A site that mixes hydrophobic side chains, acidic groups and loop backbone poses a chemical problem: a binder must cover the nonpolar surface while finding partners for the polar groups it takes away from water. The site here belongs to an Spx/MgsR family RNA polymerase-binding regulatory protein from a Planctomycetota bacterium, and the binder is a nanobody. All structures and outcomes below are computed, so read each effect on binding as a prediction and not a measurement.

Target sequence: MEMFGYRQCGTCRKAQQWLREHGHEIAMKPIRDTPPTVSQLRSMLEYLGGNRKRLINTSSKDYRESGLKDRLSDLSDDALMRELRSNGNLIKRPFLLCDGGGTTGFKEDEWRELLGPLPS

Starting nanobody: QVQLVESGGGLVQAGGSLRLSCTASGYTHSFNAMAWYRQAPGKERELVAAIDNVGRTKYADSVKGRFTISRDNTKNTVSLQMDSLKPEDTAVYYCNALLVIVAIRLREEFWGQGTQVTVSS

Computed backbone of the complex, before any changes:
Amino acid sequence: MEMFGYRQCGTCRKAQQWLREHGHEIAMKPIRDTPPTVSQLRSMLEYLGGNRKRLINTSSKDYRESGLKDRLSDLSDDALMRELRSNGNLIKRPFLLCDGGGTTGFKEDEWRELLGPLPS
Amino acid sequence: QVQLVESGGGLVQAGGSLRLSCTASGYTHSFNAMAWYRQAPGKERELVAAIDNVGRTKYADSVKGRFTISRDNTKNTVSLQMDSLKPEDTAVYYCNALLVIVAIRLREEFWGQGTQVTVSS
Repeated sequence: MEMFGYRQCGTCRKAQQWLREHGHEIAMKPIRDTPPTVSQLRSMLEYLGGNRKRLINTSSKDYRESGLKDRLSDLSDDALMRELRSNGNLIKRPFLLCDGGGTTGFKEDEWRELLGPLPS
Repeated sequence: QVQLVESGGGLVQAGGSLRLSCTASGYTHSFNAMAWYRQAPGKERELVAAIDNVGRTKYADSVKGRFTISRDNTKNTVSLQMDSLKPEDTAVYYCNALLVIVAIRLREEFWGQGTQVTVSS
């Protein structure tokens, strides 16, 4: 299990604390220095049900200034993954990957479903 | 289409061992969880063991310490090592896989056709 984010991001710290409270002690990978790989981004897009905007930090200055918003519909998935890989500020955080699943942003109901108790 | 195929069932004497295997086809990613269930004649299907996407495991009390579930995600395979088998372990064993895509609230279960395990005294 891997989580990418920023130490200064309040939502990322809340997510890391939530993981700790649920028995998962993991180091947060700094998303600008060690961004997800293209393969990890591709897998996350599938875990997001194809929702590209959930991969992207759409509230960021970098998103507005890069022109990505205007080009998004014209980009292939591979081109998008390469652009996100080249600038980790564009990637939505926290970015959580497990074996066979993942999600972006901290939504407690999603994280409980992803990491909750095994079925009975 | 996702298909689960079990193997490794058969007849074994009490105190013996078997290893069940289940391989998923028709889906290229790992599942959120995989599990083994069993159903003996005249009984309801019951959970035997499960393993999730972070390696957490769960076992029925009746099999703890005797059975071990494991998962190989590179081959999309779940296995059940069954040691110290007893006649009461006789059942059809079913593979189960759970697909969860939380972002779109998709939750789907897949079942194998089952493999017979018979433990003679």

Numbering runs sequentially along each chain, not by an antibody scheme. Of the nanobody's three binding loops, CDR1 initially meets the target's Glu46 and Asp99, CDR2 lies against its Cys98 and C-terminal tail, and CDR3 reaches its helical Tyr47, Leu48 and Glu113. Mutations are always in the binder, and each candidate is compared with the working design, the best so far.

## Candidate 1: positions 53 and 54

The binder bearing N53R and V54L is predicted to far outperform the starting nanobody and becomes the working design. In CDR2, Asn53 already hydrogen-bonds to the backbone of target Asp99 and Leu114. Arg53 bonds to both and adds packing and a backbone-to-backbone hydrogen bond with target Leu115, plausibly because arginine combines a long aliphatic stem with a polar tip. Leu54 also reaches Leu115, while the binder's His29 moves from target Glu46 to Asp99 and Gly100. The two mutations share the credit.

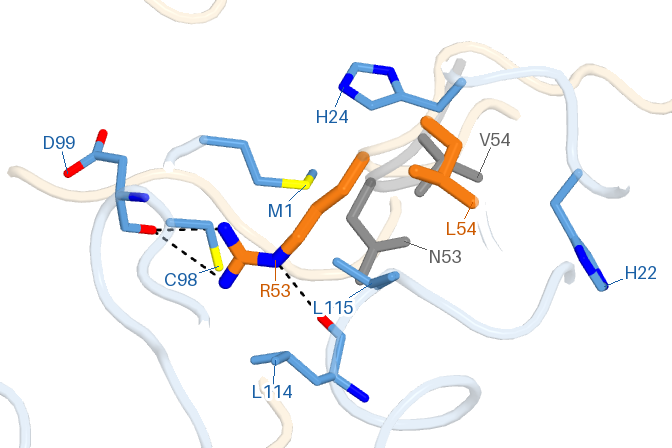
N53R and V54L near target Cys98, Asp99, Leu114 and Leu115, with old side chains gray, new ones orange and target residues blue. These views use one predicted model apiece and draw its polar contacts as dashes; only those that persist from model to model count as bonds in the text.

## Candidate 2: positions 30, 53 and 58

There is reason to expect that S30H, R53V and K58T make binding much weaker. His30 lacks the hydrogen bonds that Ser30 makes to target Asp99, Val53 loses target Leu115, and the short Thr58 gives up lysine's bond to the backbone of target Pro119. The pose shifts, and the loss cannot be assigned to one mutation.

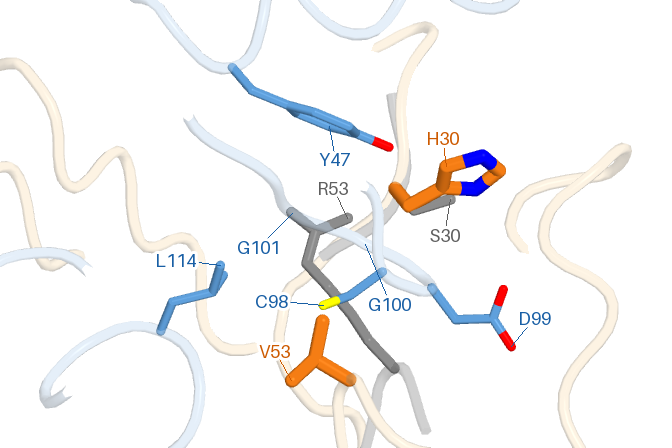
R53V and S30H near target Cys98, Asp99 and Leu114, with the old binder laid onto the new pose.

## Candidate 3: positions 51 and 100

Taken together, I51Q and V100I appear to disfavor binding strongly in the model, which finds no reliable pose. The original Ile51 in CDR2 and Val100 in CDR3 only graze target Leu118 and Glu113, respectively, so lost contacts do not explain the result.

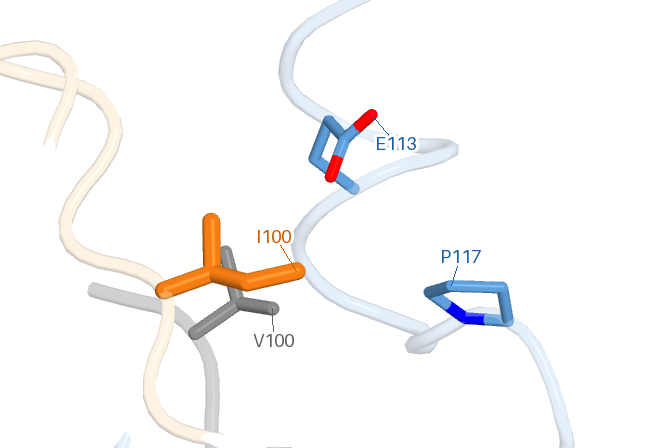
V100I with target Glu113 and Pro117.

## Candidate 4: positions 52, 105 and 109

Relative to the working design, D52N, R105G and E109Q are predicted to favor complex formation, and all three are carried forward. Asn52 keeps aspartate's packing on target Gly116 and Leu118, adds Leu115, and hydrogen-bonds to the Gly116 backbone. An amide can donate a hydrogen bond to a carbonyl, which a carboxylate cannot. Binder positions 105 and 109 have no lasting contact before or after, so Asn52 is the likeliest contributor.

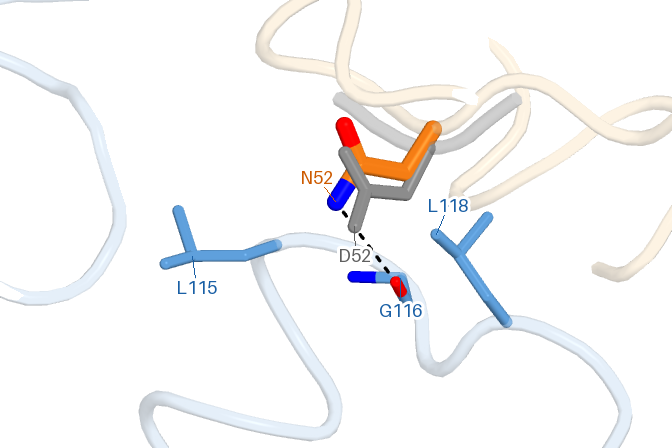
D52N beside target Leu115, Gly116 and Leu118.

## Candidate 5: positions 33 and 100

The A33V, V100I form is predicted to grip the target more tightly and becomes the working design. In CDR1, Ala33 only brushes target Gly116 and Pro117, whereas Val33 rests against both. Ile100 keeps target Glu113 and adds Pro117, so two larger hydrophobic groups now meet the proline ring. The presence of V100I here suggests that I51Q was the liability in candidate 3.

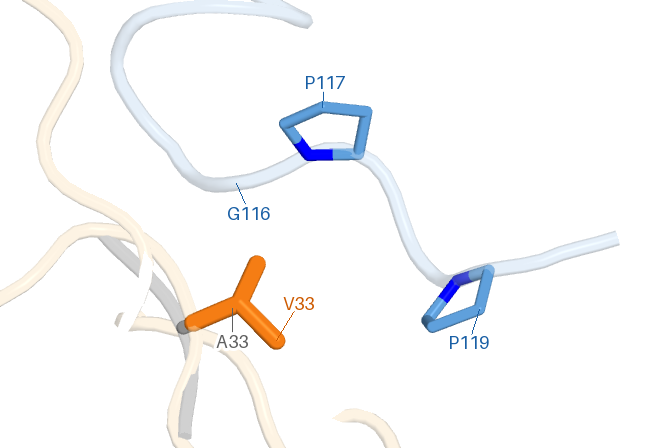
A33V with target Gly116, Pro117 and Pro119.

## Candidate 6: positions 30, 54 and 100

According to the model, S30K, L54Y and I100Y likely diminish binding. Lys30 gains a salt bridge to target Asp99, but serine's hydrogen bonds disappear, as does the binder's His29 contact with that aspartate. Tyr54 touches the same residues as leucine, and Tyr100 exchanges target Pro117 for Glu110. The new ion pair seems not to repay these losses.

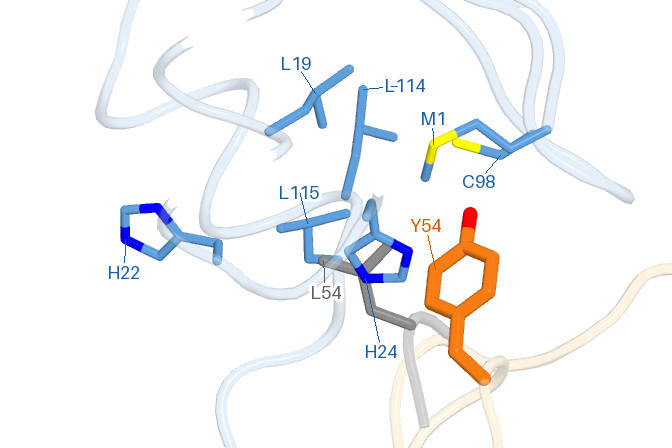
L54Y among target Met1, His24 and Leu115.

## Candidate 7: positions 53 and 54

The binder bearing R53N and L54I is predicted to fall far short of the working design. Asn53 still bonds to the backbone of target Asp99 and Leu114, but lets go of Cys98 and Leu115. Ile54 loses target Met1, and the binder's His29 returns from Asp99 to Glu46. Satisfying the backbone seems to be only part of what arginine supplies.

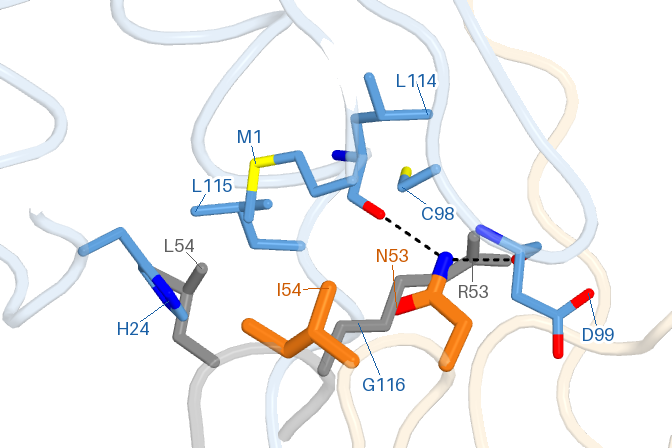
R53N and L54I near target Met1, Cys98, Asp99 and Leu115.

## Candidate 8: positions 50 and 53

We can expect A50M and R53Y to make binding much weaker. Met50 adds target Leu118 to alanine's contact with Pro119, but Tyr53 loses target Leu115 and the bond to the Asp99 backbone. The pose shifts, and the binder's His29 again leaves Asp99. A rigid ring apparently cannot follow arginine's flexible path, although Met50 may also contribute.

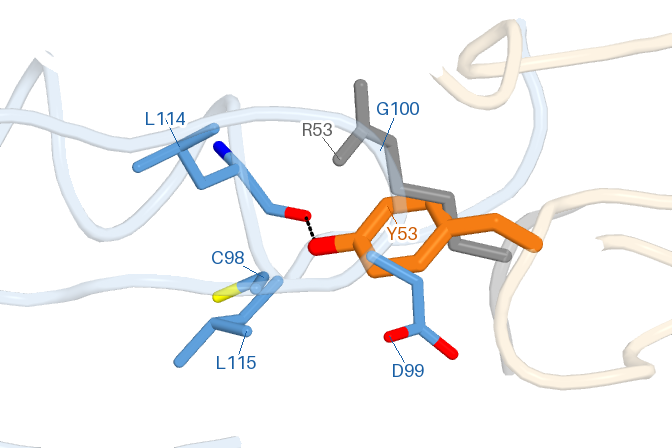
R53Y near target Cys98, Gly100 and Leu115, with the old binder laid onto the new pose.

## Candidate 9: positions 100, 104 and 107

As a set, I100N, I104V and R107L appear strongly unfavorable to modeled binding. All lie in CDR3. Asn100 hydrogen-bonds to target Glu113 but abandons Pro117, while Leu107 cannot keep arginine's salt bridge to Glu113. Val104 picks up target Leu48. The neutral hydrogen bond is probably a poor exchange for an ion pair and hydrophobic packing, and CDR1 also loosens its hold on target Asp99.

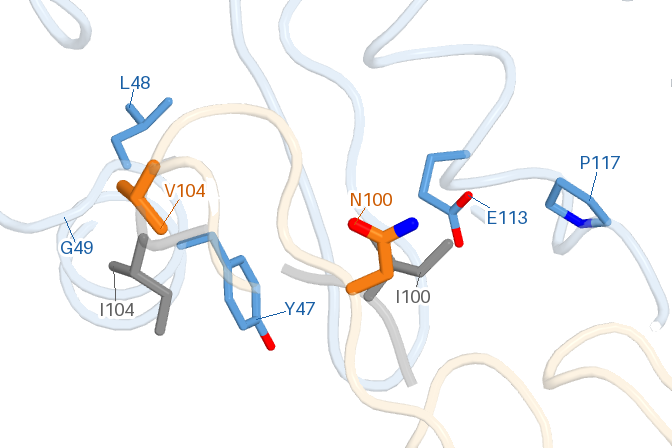
I100N and I104V with target Leu48, Glu113 and Pro117.

## Candidate 10: positions 54 and 103

Relative to the working design, L54I and A103V are predicted to leave complex formation about unchanged, and neither is kept. Like leucine, Ile54 lies against target Met1, His24 and Leu115, and Val103 keeps alanine's contact with target Leu48. This apparent tolerance points to R53N as the main cost in candidate 7.

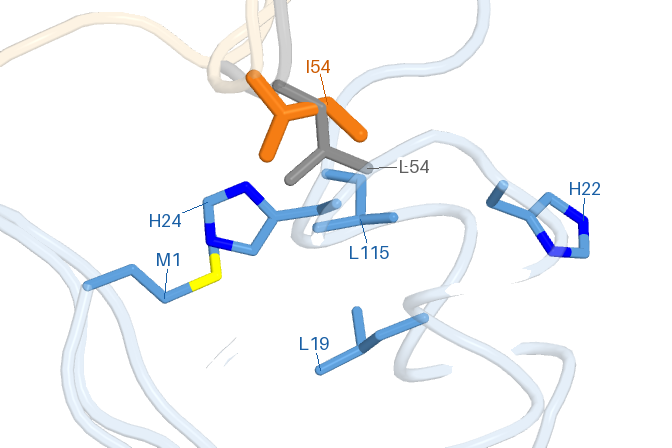
L54I among target Met1, His24 and Leu115.

## Candidate 11: positions 52, 100 and 108

The N52D, I100V, E108T form is expected to grip the target less tightly. Asp52 retains only target Leu118, losing the Gly116 hydrogen bond, and Val100 no longer reaches target Pro117. Neither Glu108 nor Thr108 in the binder engages the target consistently. Undoing two earlier mutations together supports their joint value without separating them.

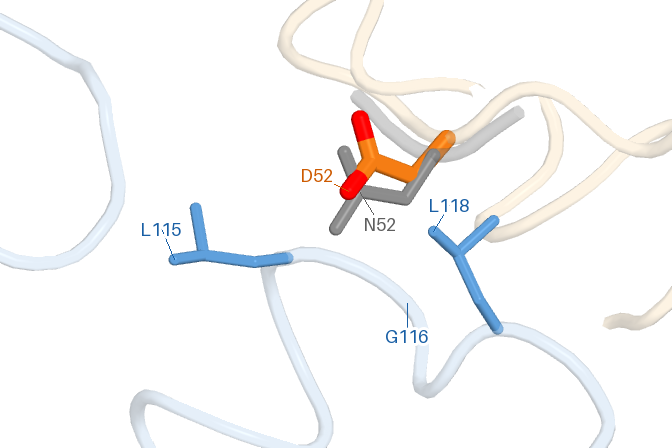
N52D beside target Leu115, Gly116 and Leu118.

## Candidate 12: positions 53 and 54

From what the model says, R53N and L54V likely diminish binding greatly. They restore the starting residues, and neither Asn53 nor Val54 reaches target Leu115. The binder's His29 once more swaps target Asp99 for Glu46. The improvements made elsewhere do not seem to replace this CDR2 pair.

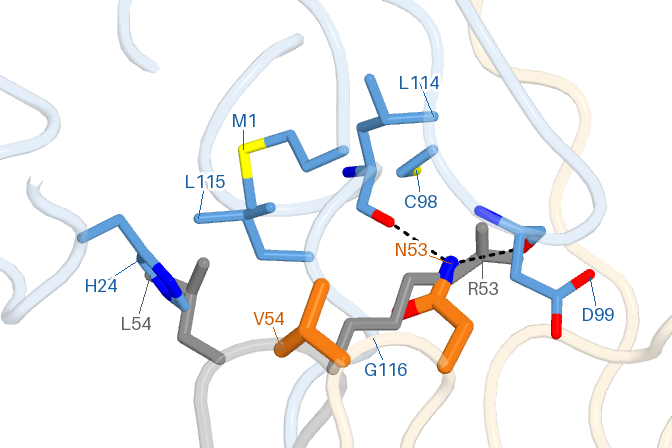
R53N and L54V near target His24, Cys98, Asp99 and Leu115.

## Candidate 13: positions 58 and 107

The binder bearing K58L and R107M is predicted to perform far below the working design, with no dependable pose. Lys58 had hydrogen-bonded to the backbone of target Pro119 and Ser120, and Arg107 had paired with target Glu113. Neither new side chain can do such work, though which loss matters is unresolved.

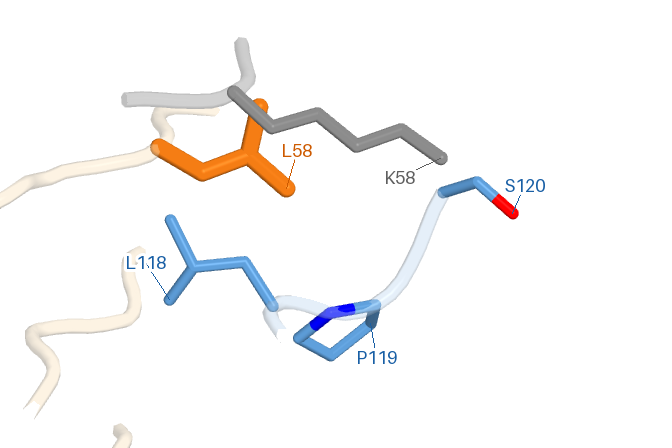
K58L with target Leu118, Pro119 and Ser120.

## Candidate 14: positions 33, 58 and 104

There is reason to expect that V33L, K58Y and I104L make binding stronger, and this becomes the working design. Leu33 keeps target Gly116 and trades Pro117 for Leu118, while Leu104 settles against target Gly49, which isoleucine only skimmed. Tyr58 stays on target Pro119, a pairing that suits an aromatic ring, but makes neither of lysine's hydrogen bonds. Those bonds thus look dispensable, casting more suspicion on R107M in candidate 13.

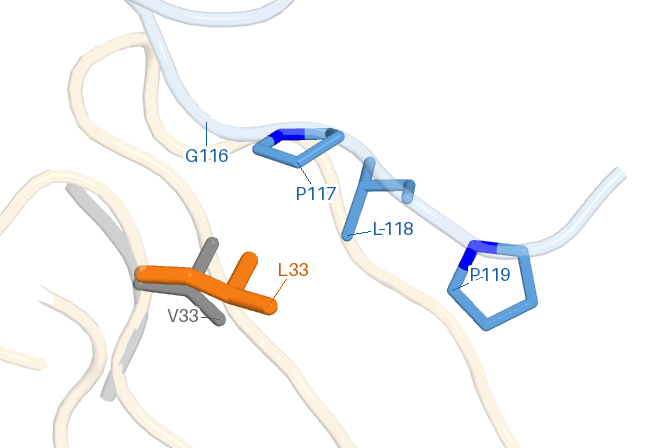
V33L along target Gly116, Pro117, Leu118 and Pro119.

## Candidate 15: positions 32 and 101

Taken together, N32M and I101F appear to disfavor binding strongly in the prediction. In CDR1, Asn32 hydrogen-bonds to the backbone of target Glu113 and Leu114, near the end of a helix, where carbonyls often need outside partners. Met32 merely leans on Leu114. In CDR3, Phe101 loses isoleucine's contact with target Tyr47. Either loss could account for the decline.

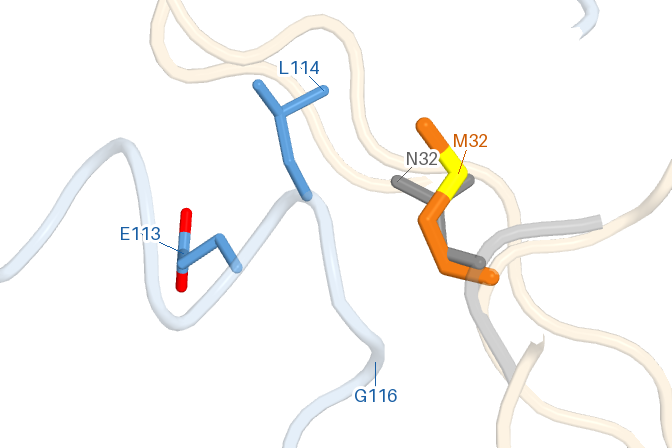
N32M beside target Glu113, Leu114 and Gly116.

## Candidate 16: positions 52 and 103

Relative to the working design, N52T and A103Y are predicted to disfavor complex formation. The shorter Thr52 loses asparagine's bond to target Gly116 and its packing along the tail. Tyr103 extends beyond target Leu48 to the target's Asn51 and Arg54 and gains hydrogen bonds. These belong to a different pose, however, so they do not simply add to the existing interface.

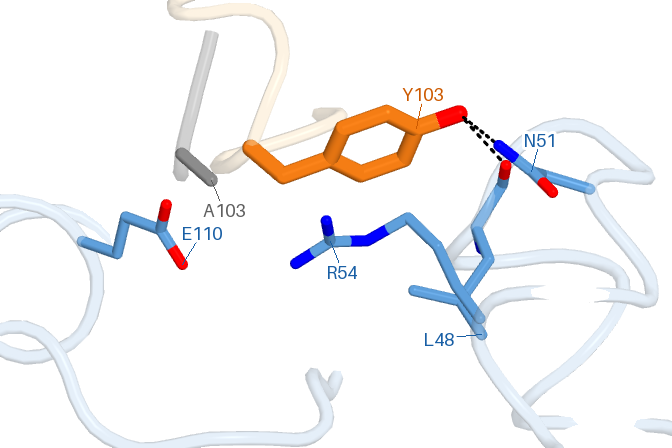
A103Y with target Leu48, Asn51 and Arg54, with the old binder laid onto the new pose.

## Candidate 17: positions 29, 30 and 33

The H29S, S30N, L33I form is predicted to grip the target much less tightly. Ser29 and Asn30 both still bond to target Asp99, but histidine's contact with target Gly100 is gone. Ile33 meets target Pro117 instead of Leu118, and the binder's Leu98 loses Pro117. These modest changes do not fully explain so large a decline.

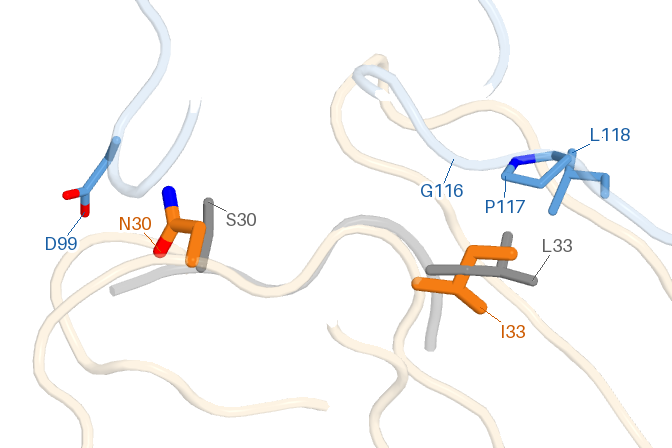
L33I and S30N with target Asp99, Gly116, Pro117 and Leu118.

## Candidate 18: positions 33, 53 and 104

The model indicates that L33I, R53Y and L104Y likely diminish binding severely, and it yields no trustworthy pose. The outgoing Leu33, Arg53 and Leu104 had contacted target Leu118, Leu115 and Gly49, respectively, among others. L33I and R53Y each occur in an earlier losing candidate, but the blame cannot be apportioned.

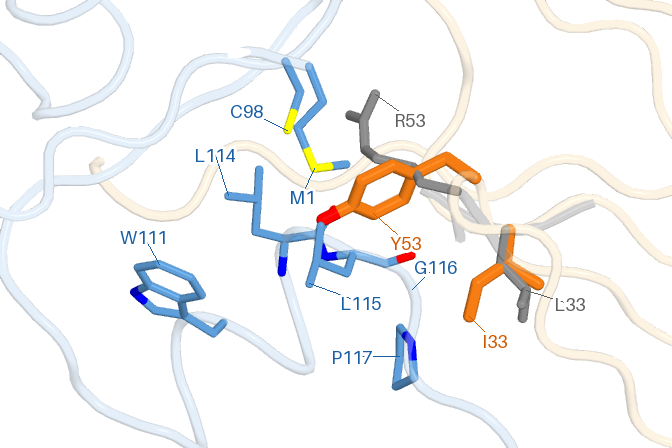
R53Y and L33I near target Cys98, Leu115 and Pro117, with the variant laid onto the earlier design's pose.

## The resulting design

Candidate 14 is the best overall, with a confidently modeled interface and predicted binding far better than at the start. It carries A33L, D52N, N53R, V54L, K58Y, V100I, I104L, R105G and E109Q.

Final sequence: QVQLVESGGGLVQAGGSLRLSCTASGYTHSFNLMAWYRQAPGKERELVAAINRLGRTYYADSVKGRFTISRDNTKNTVSLQMDSLKPEDTAVYYCNALLIIVALGLREQFWGQGTQVTVSS

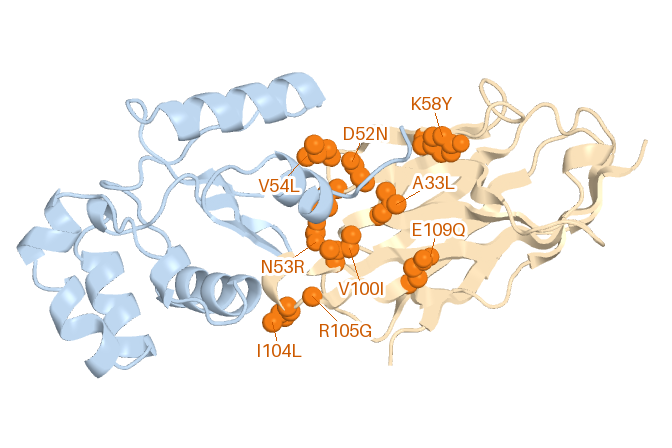
The whole final complex, with the target pale blue, the binder pale orange and side chains that differ from the start as orange spheres.

The predictions favor a binder that pairs hydrogen-bond donors with the target's backbone while covering the hydrophobic surface beside it. Binder Arg53 has the most consistent support: it spans target Cys98, Asp99, Leu114 and Leu115, and every candidate replacing it fares far worse. The amides of binder Asn32 and Asn52 serve the backbone of target Glu113, Leu114 and Gly116. The target's acidic side chains are met by binder His29 at Asp99, assisted by Ser30, and by Arg107 at Glu113.

Around these polar anchors, the favored binder residues are leucine or isoleucine at 54 for target Leu115, leucine at 33 for Leu118, isoleucine at 100 for Pro117, and tyrosine at 58 for Pro119. Aliphatic residues at binder positions 101, 103 and 104 cover target Tyr47, Leu48 and Gly49.

Although no mutation is tested alone, the predictions argue against shorter or aromatic residues at binder position 53, aspartate or threonine at 52, glutamine at 51, and nonpolar replacements at 32 or 107. They also discourage new contacts that come at the price of shifting the pose or pulling binder His29 away from target Asp99.